Nanobody edits against a YdhG-like domain-containing protein

The target was a YdhG-like domain-containing protein from Listeriaceae.

Target sequence, possibly a single domain: MTKIPDVTTYILNADEEAQPVMEVLRQIILETIPGLEEKISYNVPFYHYHGQFVGFSAHKQHISFGFGSDVVTAEMRSELEAKGYKLGKGTLQIKFNQAVPVAEIKTILKAKAVLNSEIERTKNNK

Starting nanobody (VHH), numbered sequentially along the chain: QVQLQESGGGLVQAGDSLRLSCAASGRGFKFYTMGWFRQAPGKEREFVAASQKNTLYADSVKGRFTISRNNAKNTVYLQMNSLKPEDTAVYYCVASLITPEDLARGLTGYAYWGQGTQVTVSS

Structure prediction before any mutation:
């Protein structure tokens, strides 16, 4: 599969174990920040909100949720890692046997949205 | 898509025990957080118990209720001991890919729900 036209098709083409995790993640993203643009960029589901926002991708044993900026507090990082989630600087991995951490994902989304809005506003004040 | 069917409700006396069952359809049952909520007449729906890797109980039922599951049978159970009149409610089975903690916080928009089964505890 060299080109996927939309997020619905991306999810349907994924392994059965990955599909419901991605459906929940998609729902969280769309509900938390109204007015997102949803599309396929970089061959994965990707969202635009005042610039590049968030995306996610299916891997062999996990979903990677990417937000690109370190908007996670040290406390949240510690709490998520204690629960067994893997975090990078701007990514969160959700294994198929792990529950989706809704409250933390919503916090990340809101923090990234504020960051994107502030960056865009600052660019326009020149 | 997950479909849930509760059973085992009924009328019992205070101090009795009752076991609720919930049969789930669909794939991936072992990955779901399974849980129970209840709604008494005139009250809001409230969290009772949930199980994934960890298990969580509402304070009002801790020590009296036990959630368990059989992944091979796609079934979750609620063993209710030392029942009180205030346990009278419609009991709902829920399934979700979110954490037991998030279900307990009321993030129920990410859950599939059963039809409910009535439990009535008389004095």
């Amino acid at each position: 599969m060299t080109k996927i036209p939309d997020v619905t098709t991306y999810i349907l083409n994924a392994d059965e174990e990955a599909q419901p995790v991605m459906e929940v993640l998609r729902q969280i993203i769309l509900e938390t920040i109204p007015g997102l643009e949803e599309k396929i960029s970089y061959n994965v589901p990707f969202y635009h909100y005042h610039g590049q926002f968030v995306g996610f991708s299916a891997h062999k044993q996990h979903i990677s949720f990417g937000f690109g900026s370190d908007v996670v507090t040290a406390e949240m990082r510690s709490e998520l890692e204690a629960k067994g989630y893997k975090l990078g600087k701007g990514t969160l991995q959700i294994k198929f046997n792990q529950a989706v951490p809704v409250a933390e994902i919503k916090t990340i989304l809101k923090a990234k949205a504020v960051l994107n809005s502030e960056i865009e506003r600052t660019k326009n004040n020149k | 898509q997950v479909q849930l069917q509760e059973s085992g409700g009924g009328l019992v006396q205070a101090g009795d025990s009752l076991r609720l069952s919930c049969a789930a359809s669909g794939r991936g049952f072992k990955f779901y957080t399974m849980g129970w909520f209840r709604q008494a007449p005139g009250k809001e729906r409230e969290f009772v118990a949930a199980s994934q890797k960890n298990t969580l109980y509402a304070d009002s039922v801790k020590g009296r209720f036990t959630i368990s599951r059989n992944n091979a049978k796609n079934t979750v159970y609620l063993q209710m001991n030392s029942l009180k009149p205030e346990d009278t409610a419609v009991y709902y089975c829920v399934a979700s890919l979110i954490t037991p903690e998030d279900l307990a916080r009321g993030l129920t928009g990410y859950a599939y729900w059963g039809q409910g089964t009535q439990v009535t505890v008389s004095s």

All structures and outcomes here were computed, and they remain predictions until tested by experiment.

The first mutant, Q to S at position 52 in CDR2, underperformed the starting design in silico. Binder Q52 had hydrogen bonded to the backbone of target N97, which the shorter serine may not reach. The mutant could not be placed reliably on the target, and the starting design stayed the baseline.

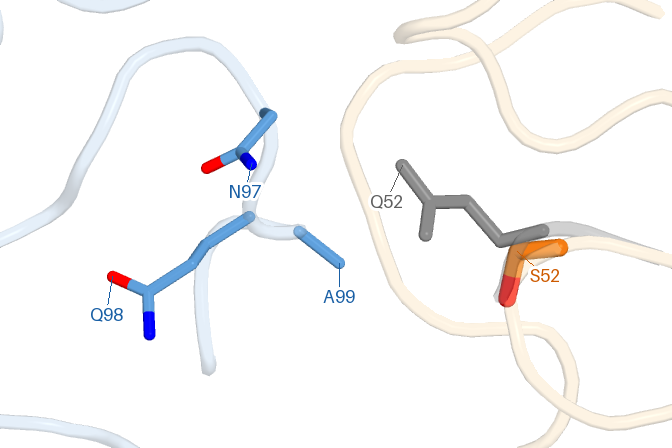
Q to S at position 52, with the old side chain gray, the new one orange, and target N97, Q98 and A99 blue. Only one of the repeated predictions is pictured each time, with dashes for its possible hydrogen bonds; the text counts only contacts that most of the models share.

Combining F to Y at position 31 in CDR1 with I to Y at position 98 and L to A at position 107 in CDR3 was expected to hurt. Binder F31 had rested against target E17 and N97, while binder I98 and L107 both met target V102. Resizing those two may have spoiled a hydrophobic fit, but the mutant's pose was uncertain and no single edit could be blamed.

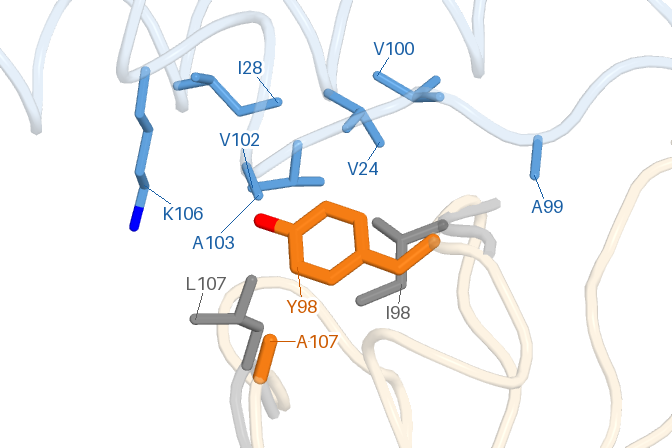
I to Y at position 98 and L to A at position 107, with target V24, I28 and V102.

On its own, I to N at position 98 was expected to reduce affinity. No dependable pose emerged, though a polar amide is plausibly a poor substitute for isoleucine against the nonpolar target V102.

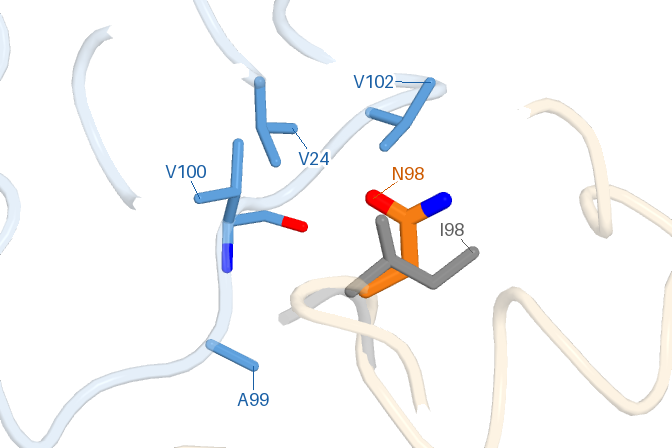
I to N at position 98, overlaid on the earlier design's pose, with target V24, V100 and V102.

With L to R at position 97 in CDR3, the modelled interface improved, and this mutant became the baseline. Leucine had lain against target P20, V21 and V24. Arginine kept only P20 of these, preserved the main-chain hydrogen bond with target V100, and added hydrogen bonds to the backbone of target F96 and Q98. Its long stem and guanidinium tip suit reaching backbone carbonyls, which apparently outweighed the lost packing.

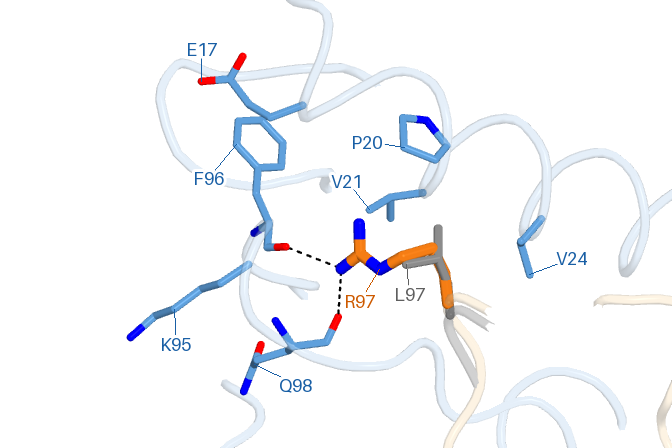
L to R at position 97, with target P20, V21, V24, F96 and Q98.

A mutant pairing R to K at position 97 with I to T at position 98 underperformed badly in silico. Its placement was unreliable. Lysine keeps the charge but may not bridge target F96 and Q98 as arginine did, and threonine offers target V102 less nonpolar surface. Either could have contributed.

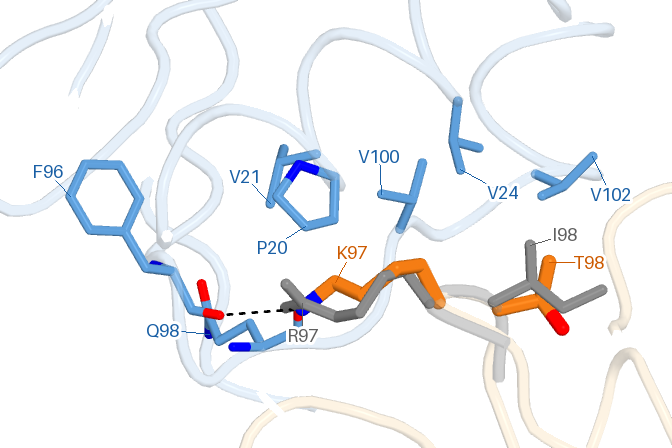
R to K at position 97 and I to T at position 98, with target F96, Q98 and V102.

Together, F to Y at position 31 and I to L at position 98 were expected to reduce affinity sharply. In the baseline, binder F31 contacted target E17, F96 and N97, and binder I98 contacted target V102. An added hydroxyl and a shifted branch are modest changes, so at least one site may be sensitive to shape, but there was no trustworthy pose to show which.

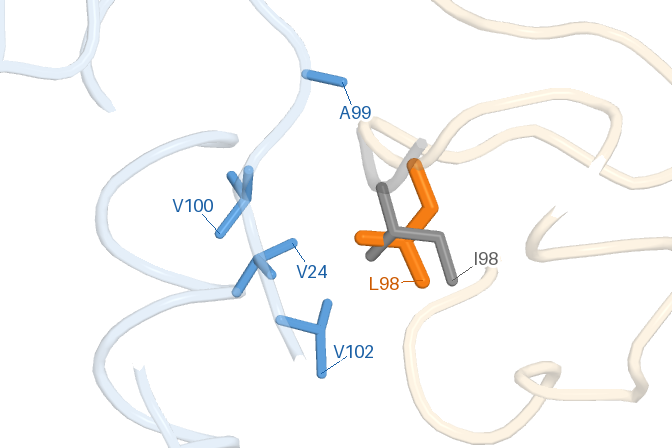
I to L at position 98, with target V24, A99, V100 and V102.

The modelled interface deteriorated severely with F to E at position 31 and R to K at position 97. The mutant's contacts could not be established. Glutamate would put negative charge where a ring had met the acidic target E17, and lysine again removed the guanidinium that bonded to the target backbone.

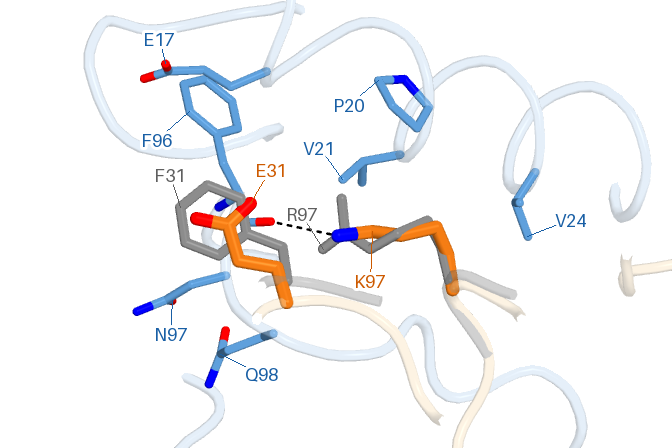
F to E at position 31 and R to K at position 97, with target E17, F96, N97 and Q98.

Changing Q to G at position 52 was expected to hurt. Glycine made no lasting contact with the target, so the hydrogen bond to the backbone of target N97 disappeared. Alongside the serine result, this suggested that glutamine's reach was useful.

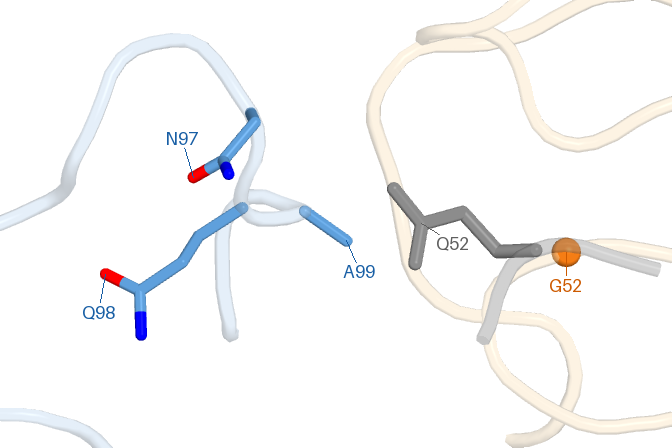
Q to G at position 52, with target N97, Q98 and A99.

The mutant with Y to I at position 110 in CDR3 underperformed by a wide margin in silico. Tyrosine had covered target Q27, I28 and V102 while hydrogen bonding to target E31. Isoleucine has neither the broad ring nor the hydroxyl, a likely reason for the loss, although its own placement was uncertain.

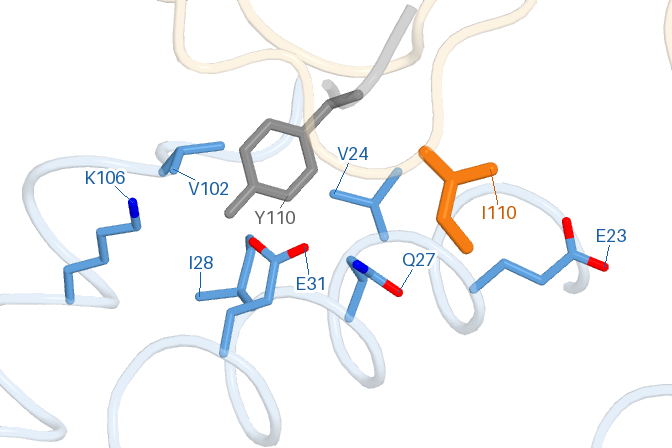
Y to I at position 110, with target Q27, I28, E31 and V102.

As a set, L to I at position 56 in CDR2, with P to V at position 100 and R to S at position 105 in CDR3, was expected to enhance affinity. All three entered the baseline. Of the old residues, only binder R105 had even grazed the target, at A103, and none of the replacements made a stable contact. Elsewhere, binder T99 gained packing against target P101, and binder Q52 lost its bond to target N97. CDR3 may have settled differently, but contacts at the edited sites did not explain the gain.

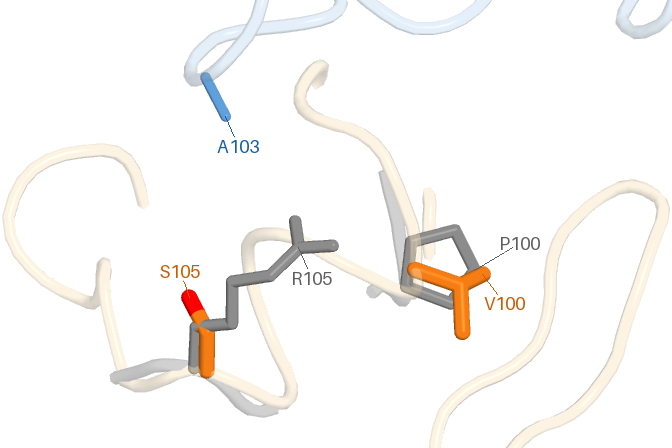
P to V at position 100 and R to S at position 105, with target A103.

On this baseline, Q to G at position 52 left predicted affinity about the same, and it was not kept. Glutamine now only brushed target N97, so glycine, which again made no lasting contact, probably had little to lose. Binder K53 also gained a hydrogen bond to the backbone of target K83. The cost of the same edit thus seemed to depend on what the old residue was doing at the time.

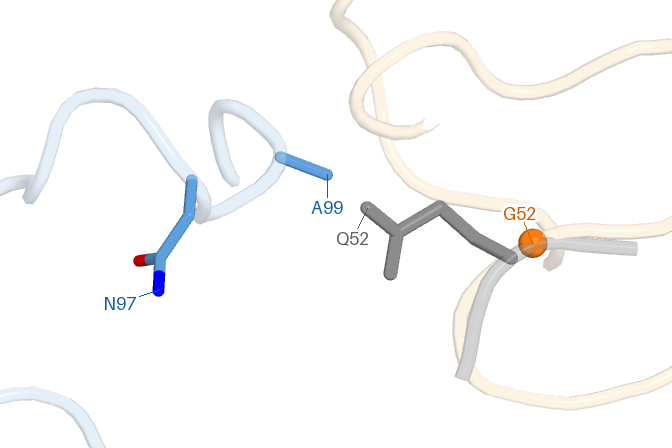
Q to G at position 52, with target N97 and A99.

Joining R to S at position 97 with Y to T at position 110 was expected to hurt greatly. No reliable complex was predicted. These short side chains probably could not replace arginine's bonds to target F96 and Q98 or tyrosine's contacts with target Q27, I28, E31 and V102.

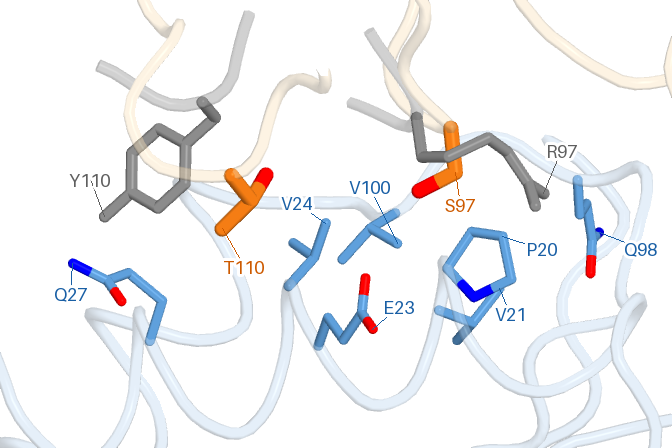
R to S at position 97 and Y to T at position 110, with target P20, Q27 and Q98.

The mutant carrying G to V at position 28 in CDR1 outperformed the baseline in silico and replaced it. Glycine had made no consistent contact, whereas valine leaned against target E16. Binder Y32 also gained contact with target P20, and binder Q52 recovered its bond to target N97. Valine adds surface and restricts the backbone, so it may have helped both directly and by positioning the loop.

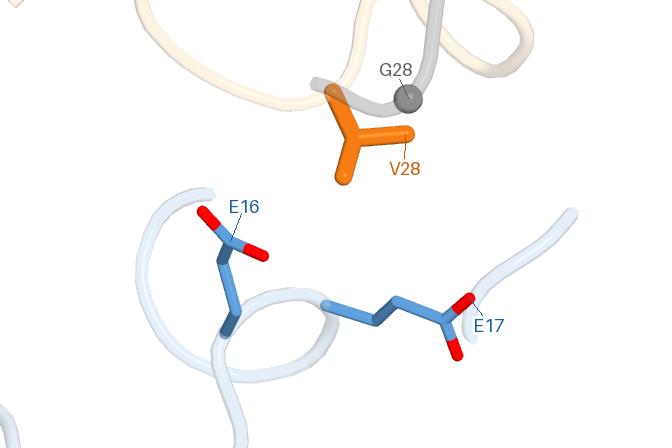
G to V at position 28, with target E16 and E17.

After T to D at position 99 in CDR3, the modelled interface deteriorated sharply. Threonine had fitted against target A99 and P101 and shared a main-chain hydrogen bond with target V100, while aspartate only skimmed A99. Binder D102 lost its hydrogen bond and packing with target V102, and binder Q52 lost its bond to target N97. A new contact between binder V28 and target E17 did not compensate. Placing a charge against this nonpolar stretch probably dislodged the loop.

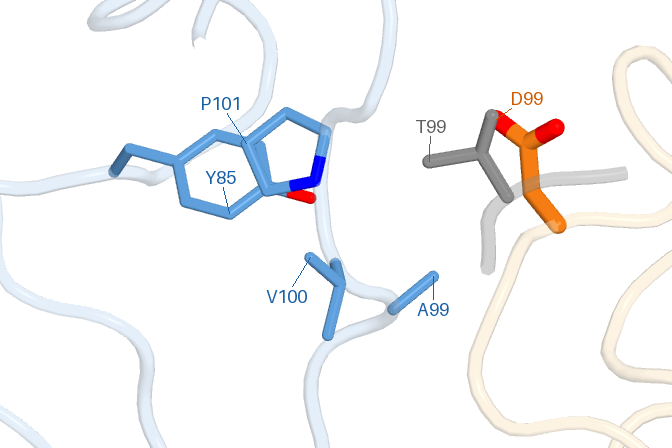
T to D at position 99, with target Y85, A99, V100 and P101.

Two CDR3 edits, L to F at position 107 and Y to D at position 112, were together expected to help, and both joined the baseline. Leucine had reached only target V102, but the larger ring also covered target A103 and K106, and binder Y110 gained packing against that same lysine. Position 112 gave up a marginal contact with target E23. The wider packing was the more visible explanation, though neither edit was tried alone.

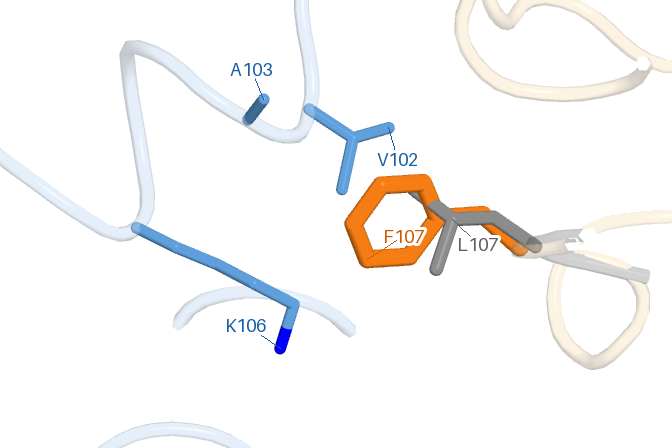
L to F at position 107, with target V102, A103 and K106.

Exchanging K to R at position 53 in CDR2 made no appreciable difference in silico, so the baseline stood. Both positively charged side chains made only glancing contact with target N97, consistent with a peripheral position.

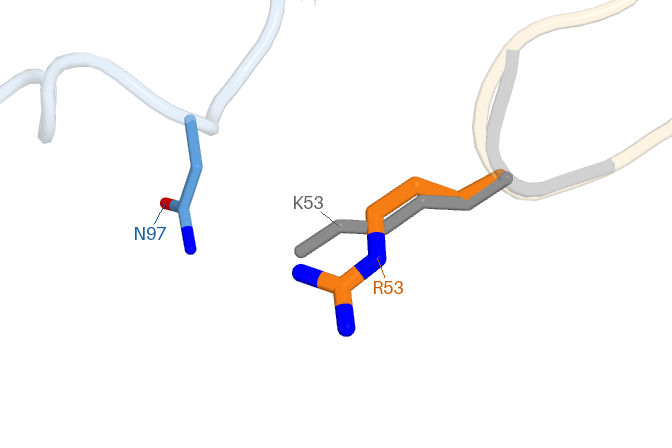
K to R at position 53, with target N97.

A mutant with Y to W at position 32 in CDR1, T to L at position 99 and Y to H at position 110 was expected to reduce affinity substantially. Tryptophan kept the contact with target P20, and leucine kept those with target A99, V100 and P101. Histidine still met target Q27 and I28 and bonded to E31, but lost the packing against target E31, V102 and K106 and the hydrogen bond to K106. Binder Q52 also let go of target N97. The smaller ring at 110 was a plausible cause, but its effect was not isolated.

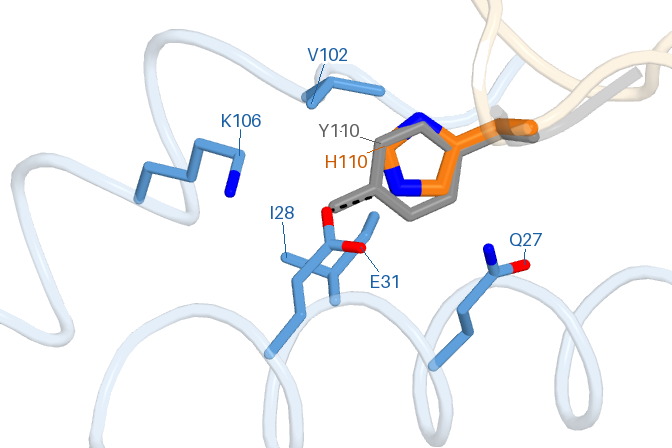
Y to H at position 110, with target Q27, I28, E31, V102 and K106.

The combination of Q to G at position 52, K to R at position 53 and F to L at position 107 underperformed heavily in silico. Glycine lost the bond to target N97, arginine merely grazed target K83, and leucine kept target V102 without reaching A103 or K106. Binder F31, Y32 and Y110 also lost packing against target F96, P20 and E31, respectively. The damage appeared to spread beyond the edited sites and could not be assigned to one edit.

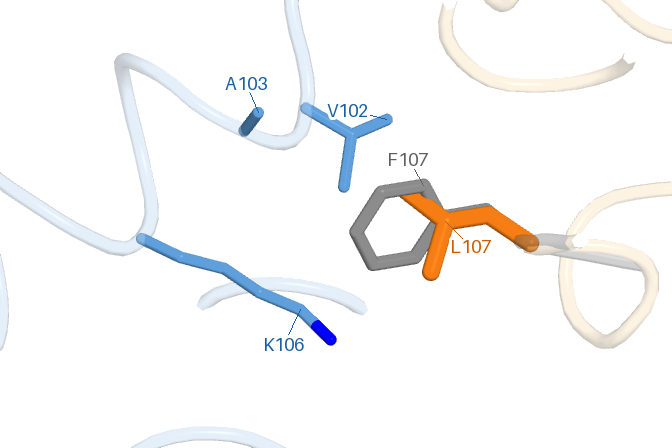
F to L at position 107, with target V102, A103 and K106.

The best design carried G to V at position 28, L to I at position 56, L to R at position 97, P to V at position 100, R to S at position 105, L to F at position 107 and Y to D at position 112. It far outperformed the starting design in silico, and its interface was predicted with confidence.

Final sequence: QVQLQESGGGLVQAGDSLRLSCAASGRVFKFYTMGWFRQAPGKEREFVAASQKNTIYADSVKGRFTISRNNAKNTVYLQMNSLKPEDTAVYYCVASRITVEDLASGFTGYADWGQGTQVTVSS

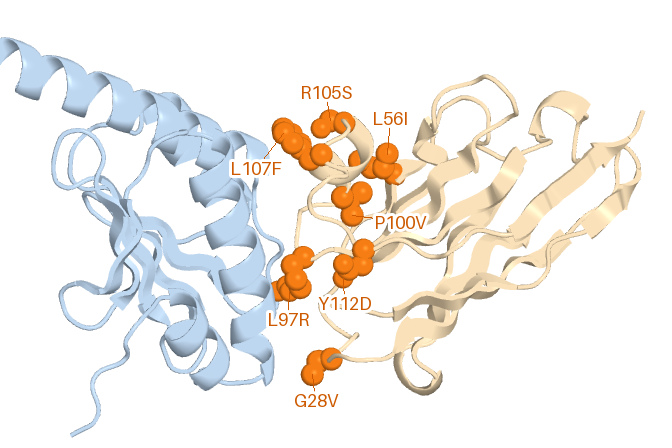
The whole final complex, with the target pale blue, the binder pale orange and side chains that differ from the start as orange spheres.

The predictions favored a CDR3 that ran along the target loop from F96 to P101 and into the following helix, hydrogen bonding to their backbone. On the binder, that meant arginine at 97 to reach target F96 and Q98, isoleucine at 98 against target V102, and an uncharged residue such as threonine at 99 beside target A99 and P101. Binder D102, never edited, bonded to the backbone of target V102 and A103. Aromatic rings suited the surface around target V102 and K106, with phenylalanine at binder position 107 and tyrosine at 110, which also covered target Q27 and I28 and bonded to target E31 and K106.

Support came from binder F31 against target F96 and N97, binder Y32 against target P20, and binder Q52 bonded to target N97. Valine was favored over glycine at binder position 28, although its contact with target E16 did not persist in the final model, where binder R27 formed a salt bridge with target E23 in place of E16. The predictions argued against shrinking binder Y110, making position 98 polar, putting negative charge at 99, or shortening Q52 while its bond was formed. Replacing binder R97 or F31 also looked unfavorable, though that evidence came only from combined edits.